# Designing a nanobody against an anti-sigma factor antagonist

A protein surface that mixes nonpolar side chains with arginines poses two chemical problems at once. The nonpolar groups need a partner whose shape excludes water, while the positive charges must stay solvated or find polar partners. One such site lies on an anti-sigma factor antagonist from Methylococcales, the target here, and the binder is a nanobody (VHH).

Target sequence, possibly one domain of the protein: MGNAYESKRKQKETKMKFDERQEQKTIVIRPLEKRLDSYVAEELKVHMKNIVRNGHLHIVLDLSDVEFVDSSGLGAIIATLTALRPQGRLMVCGVSDNVLALFRLTRMDRLIPVMGDTDEALRAMSSE

Starting nanobody: EVQLVESGGGLVQAGGSLRLSCVASGITSDRIETAWYRQPPGNERDWVATIILGFTFYADSVKGRFTVSRDNAKNTLYLQMNSLEPEDTATYYCWDHDNNIWGQGTLVTVSS

Modelled complex:
């Protein structure tokens, strides 16, 4: 008795929205998502890798709209850092108290500078 | 002092497997980013794999064939290498980002 047919399900389309701006050598990327989780993590990873592939070596990730990050979201942020090694720099800013607590628990704050806002991050980028 | 010692290299036929180990010793604060690199004879050192905060990343040339892992209780980084090819012949080094130190290397030779 054969039961080998598989229905091909149309993949659910997920389009993250971003605000982006270039400030001198630094690009500021702001995801317009409340959650960075498994639902969006792959799209975030691809987007950030494309930014690095396009030659942007100084990236500020503005998490001001983000209220929750899980391990998939952390993985996407870490993947961005890895793509920037060894020459590029990644900073995060606008991190909520809940997300900051996660960054400290996982020690991500030891790898990626956490700044208060974009102005602070941009100043840190230009002073080096 | 922090030291890294690689082991497990050797001669293996194409299609074979090896498991490399990198034992860290000395006083370290945190070891949150560690990696494997390799230097083929007469060439520059190439990135192979990274483990960082429990996430793993691989160079395209080894993806699906190599697996990096870590045993924190033993301060040991591993590289499981399967389906080895002659192009994998190199001296393999482990690297600790936080201390910016390299091991002495372990030679892997893959014969056809």
């Amino acid at each position: 008795m054969g039961n080998a047919y598989e229905s091909k399900r149309k993949q659910k389309e997920t389009k993250m929205k971003f605000d982006e701006r270039q400030e001198q050598k630094t690009i500021v990327i702001r995801p317009l998502e409340k959650r960075l989780d498994s639902y969006v993590a792959e799209e975030l990873k691809v987007h950030m890798k494309n930014i690095v592939r396009n030659g942007h070596l100084h990236i500020v990730l503005d998490l001001s709209d983000v209220e929750f990050v899980d391990s998939s979201g952390l993985g996407a942020i870490i993947a961005t850092l890895t793509a920037l090694r060894p020459q590029g720099r990644l900073m995060v800013c606008g991190v909520s108290d809940n997300v900051l607590a996660l960054f400290r628990l996982t020690r991500m704050d030891r790898l990626i500078p956490v700044m208060g806002d974009t102005d602070e991050a941009l100043r840190a980028m230009s002073s080096e | 002092e922090v030291q890294l010692v690689e082991s497990g290299g050797g001669l293996v036929q194409a299609g074979g497997s090896l498991r490399l180990s990198c034992v860290a010793s000395g006083i370290t604060s945190d070891r949150i980013e560690t990696a494997w690199y390799r230097q083929p004879p007469g060439n520059e050192r190439d990135w192979v794999a990274t483990i960082i905060l429990g996430f793993t990343f691989y160079a395209d040339s080894v993806k699906g064939r190599f697996t990096v892992s870590r045993d924190n209780a033993k301060n040991t980084l591993y590289l499981q290498m399967n389906s080895l090819e002659p192009e994998d012949t190199a001296t393999y080094y482990c690297w600790d980002h936080d201390n910016n130190i390299w091991g002495q290397g372990t030679l892997v030779t893959v014969s056809s």

Residues are numbered sequentially along each chain, without an antibody numbering scheme. All structures and outcomes come from a predictive model, and none has been tested by experiment.

At the start, the binder's CDR2 residues I52, L53, F55 and F57 cover a largely nonpolar, helical patch around the target's I78. In CDR1, D30 forms salt bridges with the target's R107 and R110, I32 lies against R110 and L111, and E33 pairs with R85. The binder's H97, in CDR3, also reaches R85.

Each design makes one or two replacements in the reference, the highest-ranked sequence up to that point, and is compared with it. The starting nanobody is the first reference.

## Design 1: I32W

The CDR1 replacement I32W is predicted to weaken binding. Isoleucine rests against the target's R110 and L111, whereas with tryptophan the model cannot place the nanobody reliably. Both side chains are hydrophobic, so the likely difficulty is fitting a large, rigid indole into a space occupied by a compact aliphatic group. The reference keeps I32.

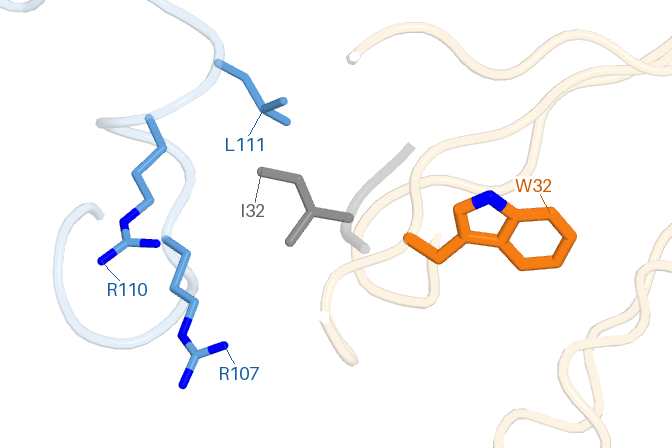
I32W beside the target's R107, R110 and L111, with the old side chain in gray, the new one in orange and target residues in blue. Here and below, any dashes link polar atoms that lie close in one sampled model; the discussion ignores those that don't recur across predictions.

## Design 2: F55W

With F55W in CDR2, the design ranks about level with the reference. Phenylalanine touches the target's S71, L74, G75 and I78. Tryptophan keeps these contacts apart from S71, and the binder's L53 loses touch with the target's M108. Because G75 has no side chain, it probably leaves a shallow stretch of helix on which either ring can lie. The larger ring brings no clear gain here, and F55 stays.

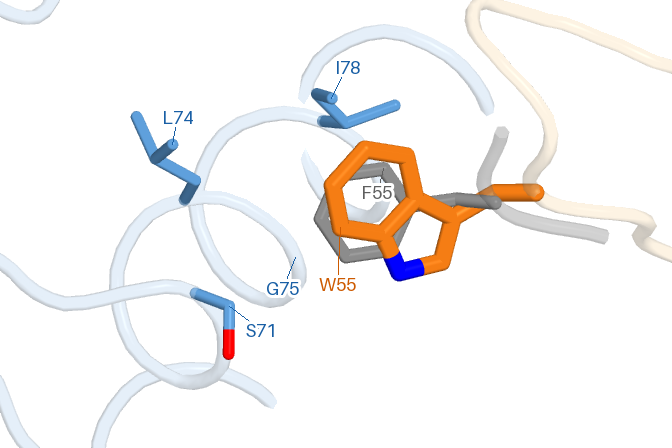
F55W with the target's S71, L74, G75 and I78.

## Design 3: E33V

Replacing E33 in CDR1 with valine makes the nanobody much less likely to bind, by the model. Glutamate forms a salt bridge with the target's R85, and the valine variant has no dependable docked arrangement. Valine is short and uncharged, with nothing to offer a guanidinium group, which suggests that the ion pair helps hold the complex together. E33 is retained.

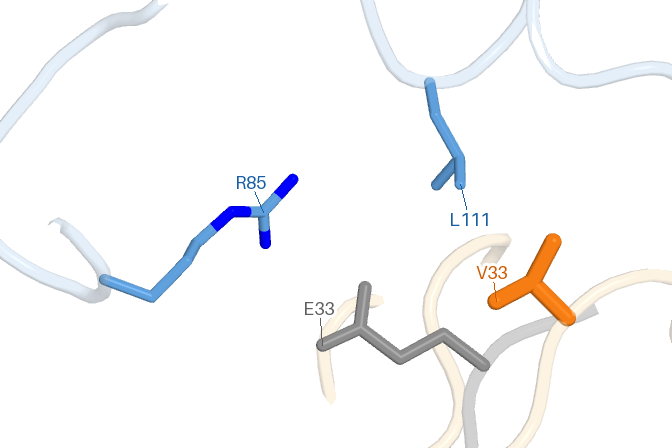
E33V near the target's R85 and L111.

## Design 4: E33H

The predicted effect of E33H, at the same CDR1 position, is negative. The glutamate's salt bridge with the target's R85 again gives way to an uncertain binding geometry. Histidine can form hydrogen bonds but carries no negative charge. Taken with the valine result, this implies that polarity alone cannot stand in for the carboxylate. The reference is unchanged.

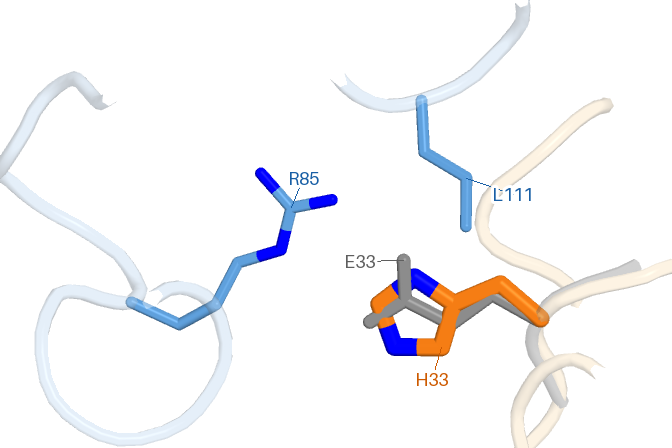
E33H near the target's R85 and L111, with the variant laid onto the reference's pose.

## Design 5: H97E

In CDR3, H97E is predicted to strengthen binding. Histidine leans on the target's R85 and forms a hydrogen bond with it. Glutamate preserves the close contact and makes a salt bridge, so that R85 now pairs with both E33 and E97 of the binder. The framework residue W47 also comes into contact with the target's T82.

An arginine spreads its charge over a broad group with several hydrogen-bond donors and can engage more than one carboxylate. Better charge complementarity is therefore a plausible source of the gain. This design becomes the reference.

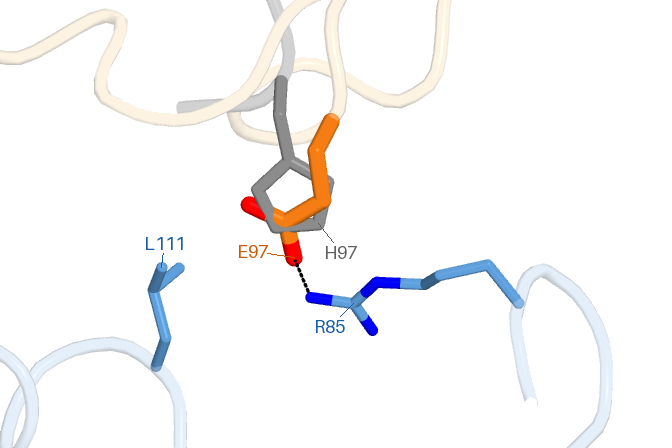
H97E with the target's R85 and L111.

## Design 6: E97D

Shortening the new CDR3 glutamate through E97D gives a design that is inferior by the score. E97 lies along the target's R85 and pairs with its charge, while D97 makes no consistent contact with the target. Aspartate has the same charge but one methylene group fewer, so it probably has more difficulty reaching the arginine and offers less surface to rest against it. E97 remains.

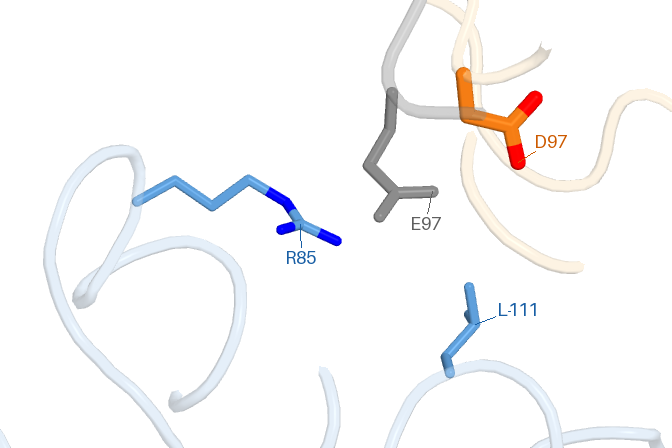
E97D near the target's R85 and L111.

## Design 7: L53T and F55R

Together, the CDR2 replacements L53T and F55R rank far below the reference. The binder's L53 touches the target's I78, R107, M108 and L111, and F55 covers L74, G75 and I78. After the change, the model finds no convincing placement for the nanobody.

Threonine reduces the hydrophobic surface, and arginine brings a charge to a nonpolar patch within an already positive site. Either could be costly, and their effects cannot be separated. Neither is kept.

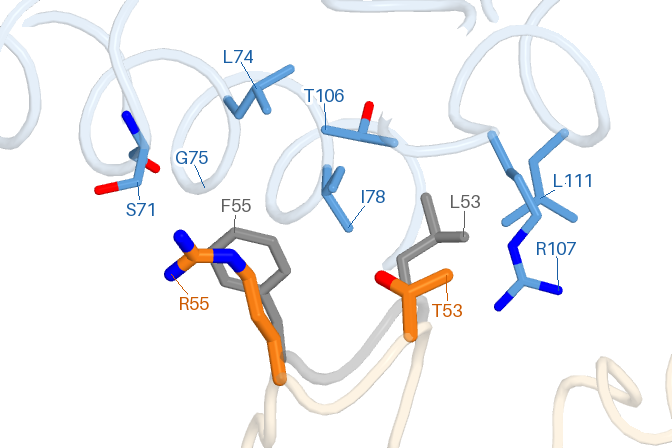
L53T and F55R, laid onto the reference's pose, with target residues including L74, I78, R107 and L111.

## Design 8: I32L and F55W

Combining I32L in CDR1 with F55W in CDR2 makes the nanobody much more likely to bind, by the model. Leucine meets the same target residues as isoleucine, R110 and L111. Tryptophan keeps the phenylalanine's contacts with G75 and I78 and touches S71 in place of L74. Elsewhere, the binder's F57 picks up a contact with the target's T82, while L53 loses its contact with I78.

These small shifts do not explain so large a gain. Leucine branches farther from the backbone than isoleucine and may fit more comfortably. Yet although F55W was neutral in design 2, that comparison preceded H97E, and I32L has not been tested alone. The credit belongs to the pair, and both enter the reference.

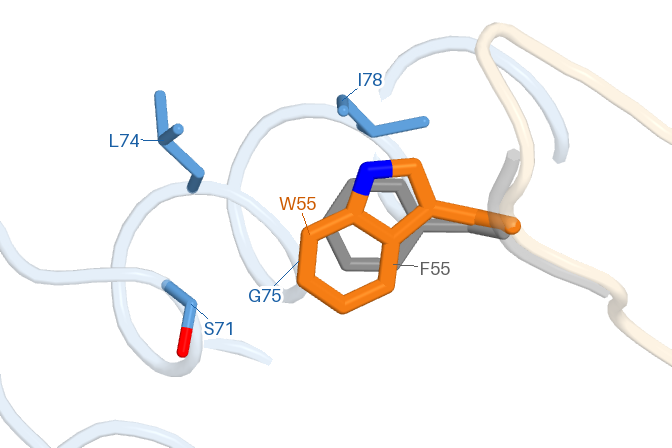
F55W in this design, with the target's S71, L74, G75 and I78.

## Design 9: D98E and N99Y

The design carrying D98E and N99Y in CDR3 is superior by the score. Neither position touches the target consistently, before or after replacement, so direct contacts do not account for the result. The first replacement lengthens an acidic side chain, and the second exchanges a small amide for an aromatic ring. They might influence the shape of the loop that presents the binder's E97, but this is conjecture. Both are carried forward.

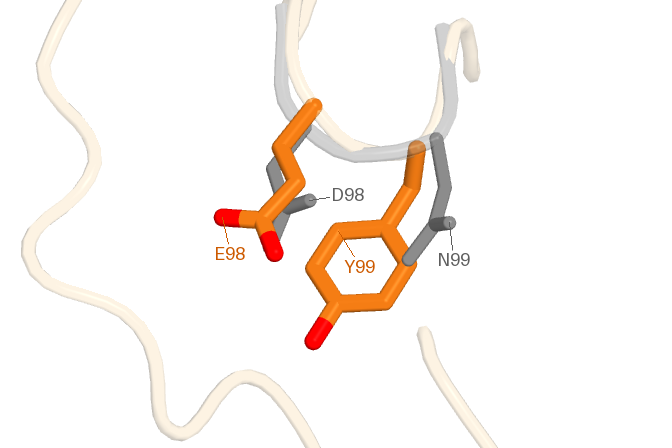
D98E and N99Y, with no target residue close enough to be drawn.

## Design 10: L32N and E97D

Pairing L32N in CDR1 with E97D in CDR3 has a strongly negative predicted effect. Asparagine still touches the target's L111 but loses the leucine's contact with R110. Aspartate manages a salt bridge with the target's R85 this time, although it no longer lies along that side chain as glutamate does. The binder's F57 gains a contact with the target's G75.

Aspartate can thus reach R85 in some settings, and glutamate's advantage may lie partly in its closer fit. A polar amide beside L111 is probably unfavorable too, though its share of the loss is unknown. The reference keeps L32 and E97.

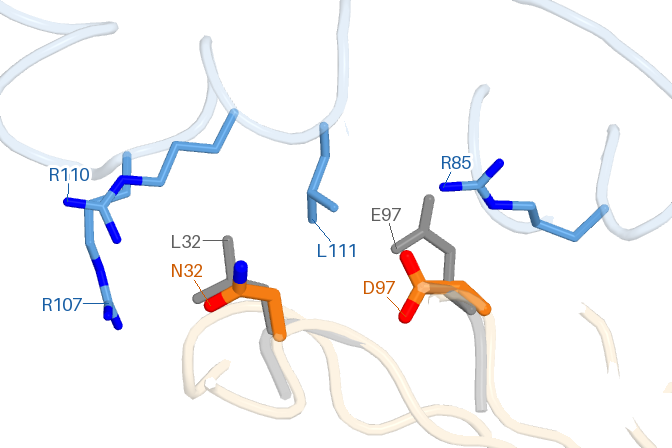
L32N and E97D with the target's R85, R107, R110 and L111.

## Design 11: I52Y and E97V

I52Y in CDR2, together with E97V in CDR3, is predicted to weaken binding greatly. In the reference, I52 nestles among the target's I78, L81, T82 and L111, and E97 pairs with R85. The variant cannot be docked with confidence. Tyrosine may crowd the space between the helical side chains, while valine removes a carboxylate, so there are two plausible causes. Both replacements are discarded.

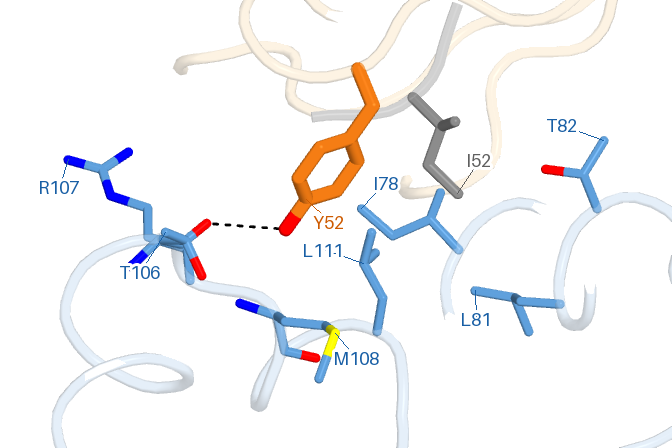
I52Y among target residues including I78, L81, T82 and L111.

## Design 12: E33I and W55N

With E33I in CDR1 and W55N in CDR2, the design ranks much lower. The reference uses E33 to pair with the target's R85 and W55 to cover L74, G75 and I78, whereas the variant's position on the target is unresolved. Isoleucine cannot form the salt bridge, and asparagine supplies little of the ring's nonpolar area. The loss agrees with the earlier results at position 33 but does not isolate the role of W55. The reference stands.

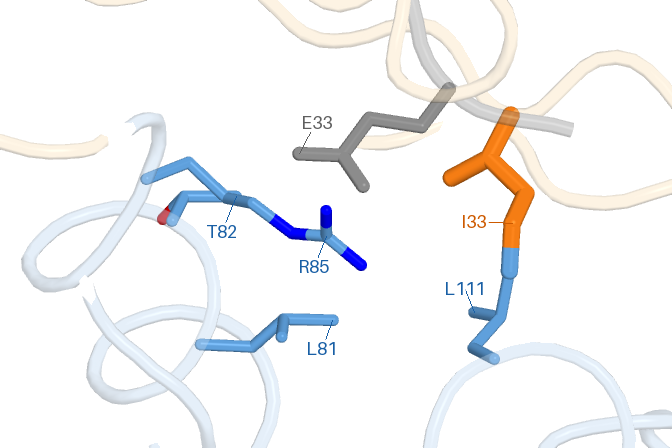
E33I near the target's L81, T82, R85 and L111.

## Design 13: F57Y and E97I

The combination of F57Y in CDR2 and E97I in CDR3 is markedly inferior by the score. F57 ordinarily lies against the target's I78, A79 and T82, with E97 engaging R85, but the model gives no trustworthy complex for the variant. Tyrosine adds only a hydroxyl, which could be awkward to bury. Since isoleucine also removes the charge at position 97, the result says little about tyrosine by itself. Neither replacement is adopted.

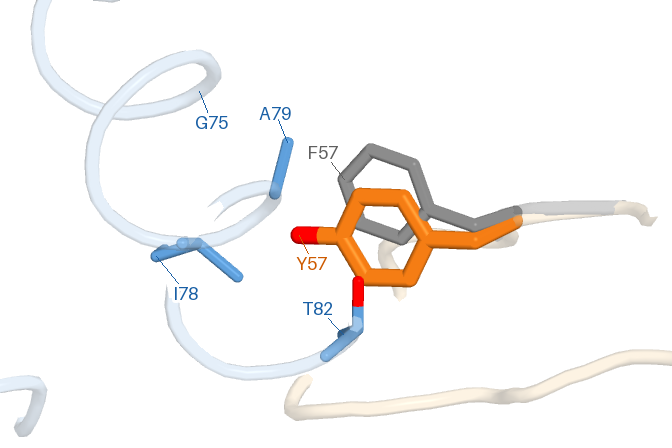
F57Y, laid onto the reference's pose, with the target's G75, I78, A79 and T82.

## Design 14: E33D and L53I

By the model, E33D in CDR1 with L53I in CDR2 leaves the nanobody far less likely to bind. E33 pairs with the target's R85 and L53 fits against R107, M108 and L111 in the reference, while the variant has no well-defined binding mode. Both replacements preserve chemical class, but one shortens the carboxylate's reach and the other moves a branch toward the backbone. Geometry appears to matter at one or both positions, and E33 and L53 stay.

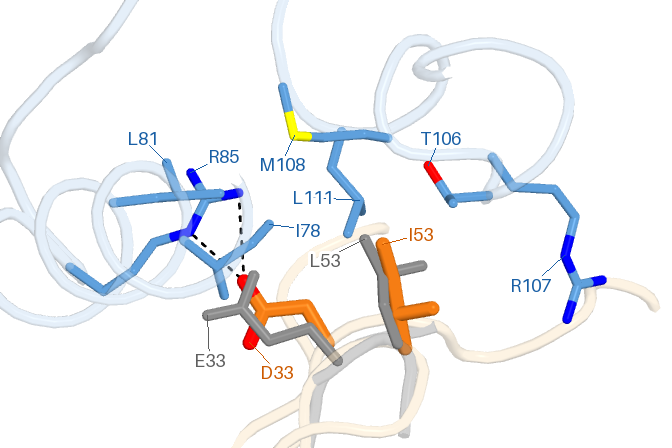
L53I and E33D with target residues including R85, R107, M108 and L111.

## Design 15: E33D and I52E

When E33D is combined with I52E in CDR2, the predicted effect is sharply negative. The model no longer settles on a complex, so neither the original salt bridge with the target's R85 nor the contacts of I52 with I78, L81, T82 and L111 can be traced. Burying a carboxylate among these uncharged residues would carry a desolvation cost, even with arginines nearby. The shorter acid at position 33 may also contribute. Neither is retained.

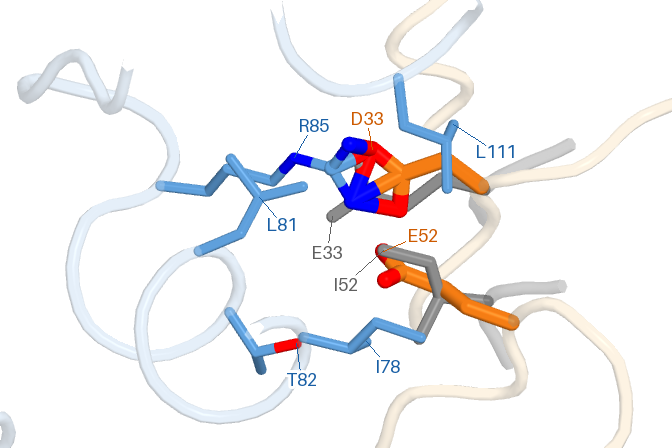
I52E and E33D with the target's I78, L81, T82, R85 and L111.

## Design 16: W95T

The single replacement W95T, at the base of CDR3, is predicted to weaken binding substantially. Tryptophan rests against the target's loop residues R85 and P86, and with threonine the docking becomes uncertain. An indole offers a broad face to both arginine and proline, which a small side chain cannot reproduce. It may also support the nanobody's own loop structure. W95 stays in the reference.

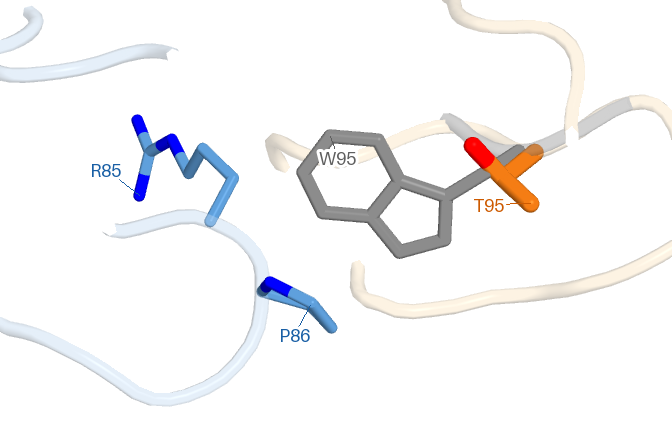
W95T, laid onto the reference's pose, beside the target's R85 and P86.

## Design 17: I52F and W55F

The CDR2 pair I52F and W55F ranks far lower than the reference. I52 fills the space by the target's I78, L81, T82 and L111, and W55 covers L74, G75 and I78, but the variant lacks a reliable placement. Phenylalanine was accommodated at position 55 in earlier references, making crowding at position 52 the more likely explanation. The pair does not prove this, and both replacements are dropped.

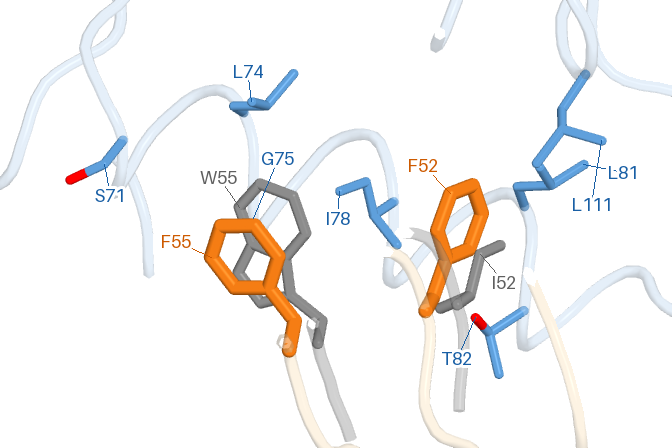
I52F and W55F with target residues including L74, G75, I78, L81 and L111.

## What the target asks of a binder

The best sequence overall is design 9, which carries I32L, F55W, H97E, D98E and N99Y. It ranks far above the starting nanobody, and its interface is predicted with confidence.

Final nanobody: EVQLVESGGGLVQAGGSLRLSCVASGITSDRLETAWYRQPPGNERDWVATIILGWTFYADSVKGRFTVSRDNAKNTLYLQMNSLEPEDTATYYCWDEEYNIWGQGTLVTVSS

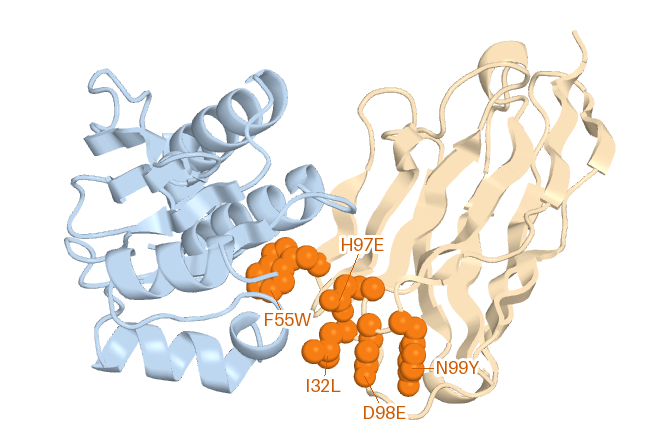
The final complex, with the target in pale blue, the binder in pale orange and side chains that differ from the start as orange spheres.

The predictions favor surrounding the target's R85 with glutamates at binder positions 33 and 97 and a tryptophan at 95, which also meets P86. These positions have the clearest support from single replacements. The binder's D30 supplies further salt bridges to R107 and R110, while Y37 touches P86 and T50 touches T82, although none of these binder residues was varied.

Across the helical patch, the model favors medium-sized aliphatic residues near the target's L111, namely L32, I52 and L53, and aromatic rings near I78, namely W55 and F57. Much of this evidence comes from paired replacements, so individual preferences are less certain. The binder's E98 and Y99 are favored together for reasons the contacts do not reveal.

The predictions argue against removing or shortening the glutamates that face R85, shrinking W95, or placing tryptophan at position 32. More tentatively, they disfavor aromatic rings at position 52 and polar or charged replacements against the nonpolar patch.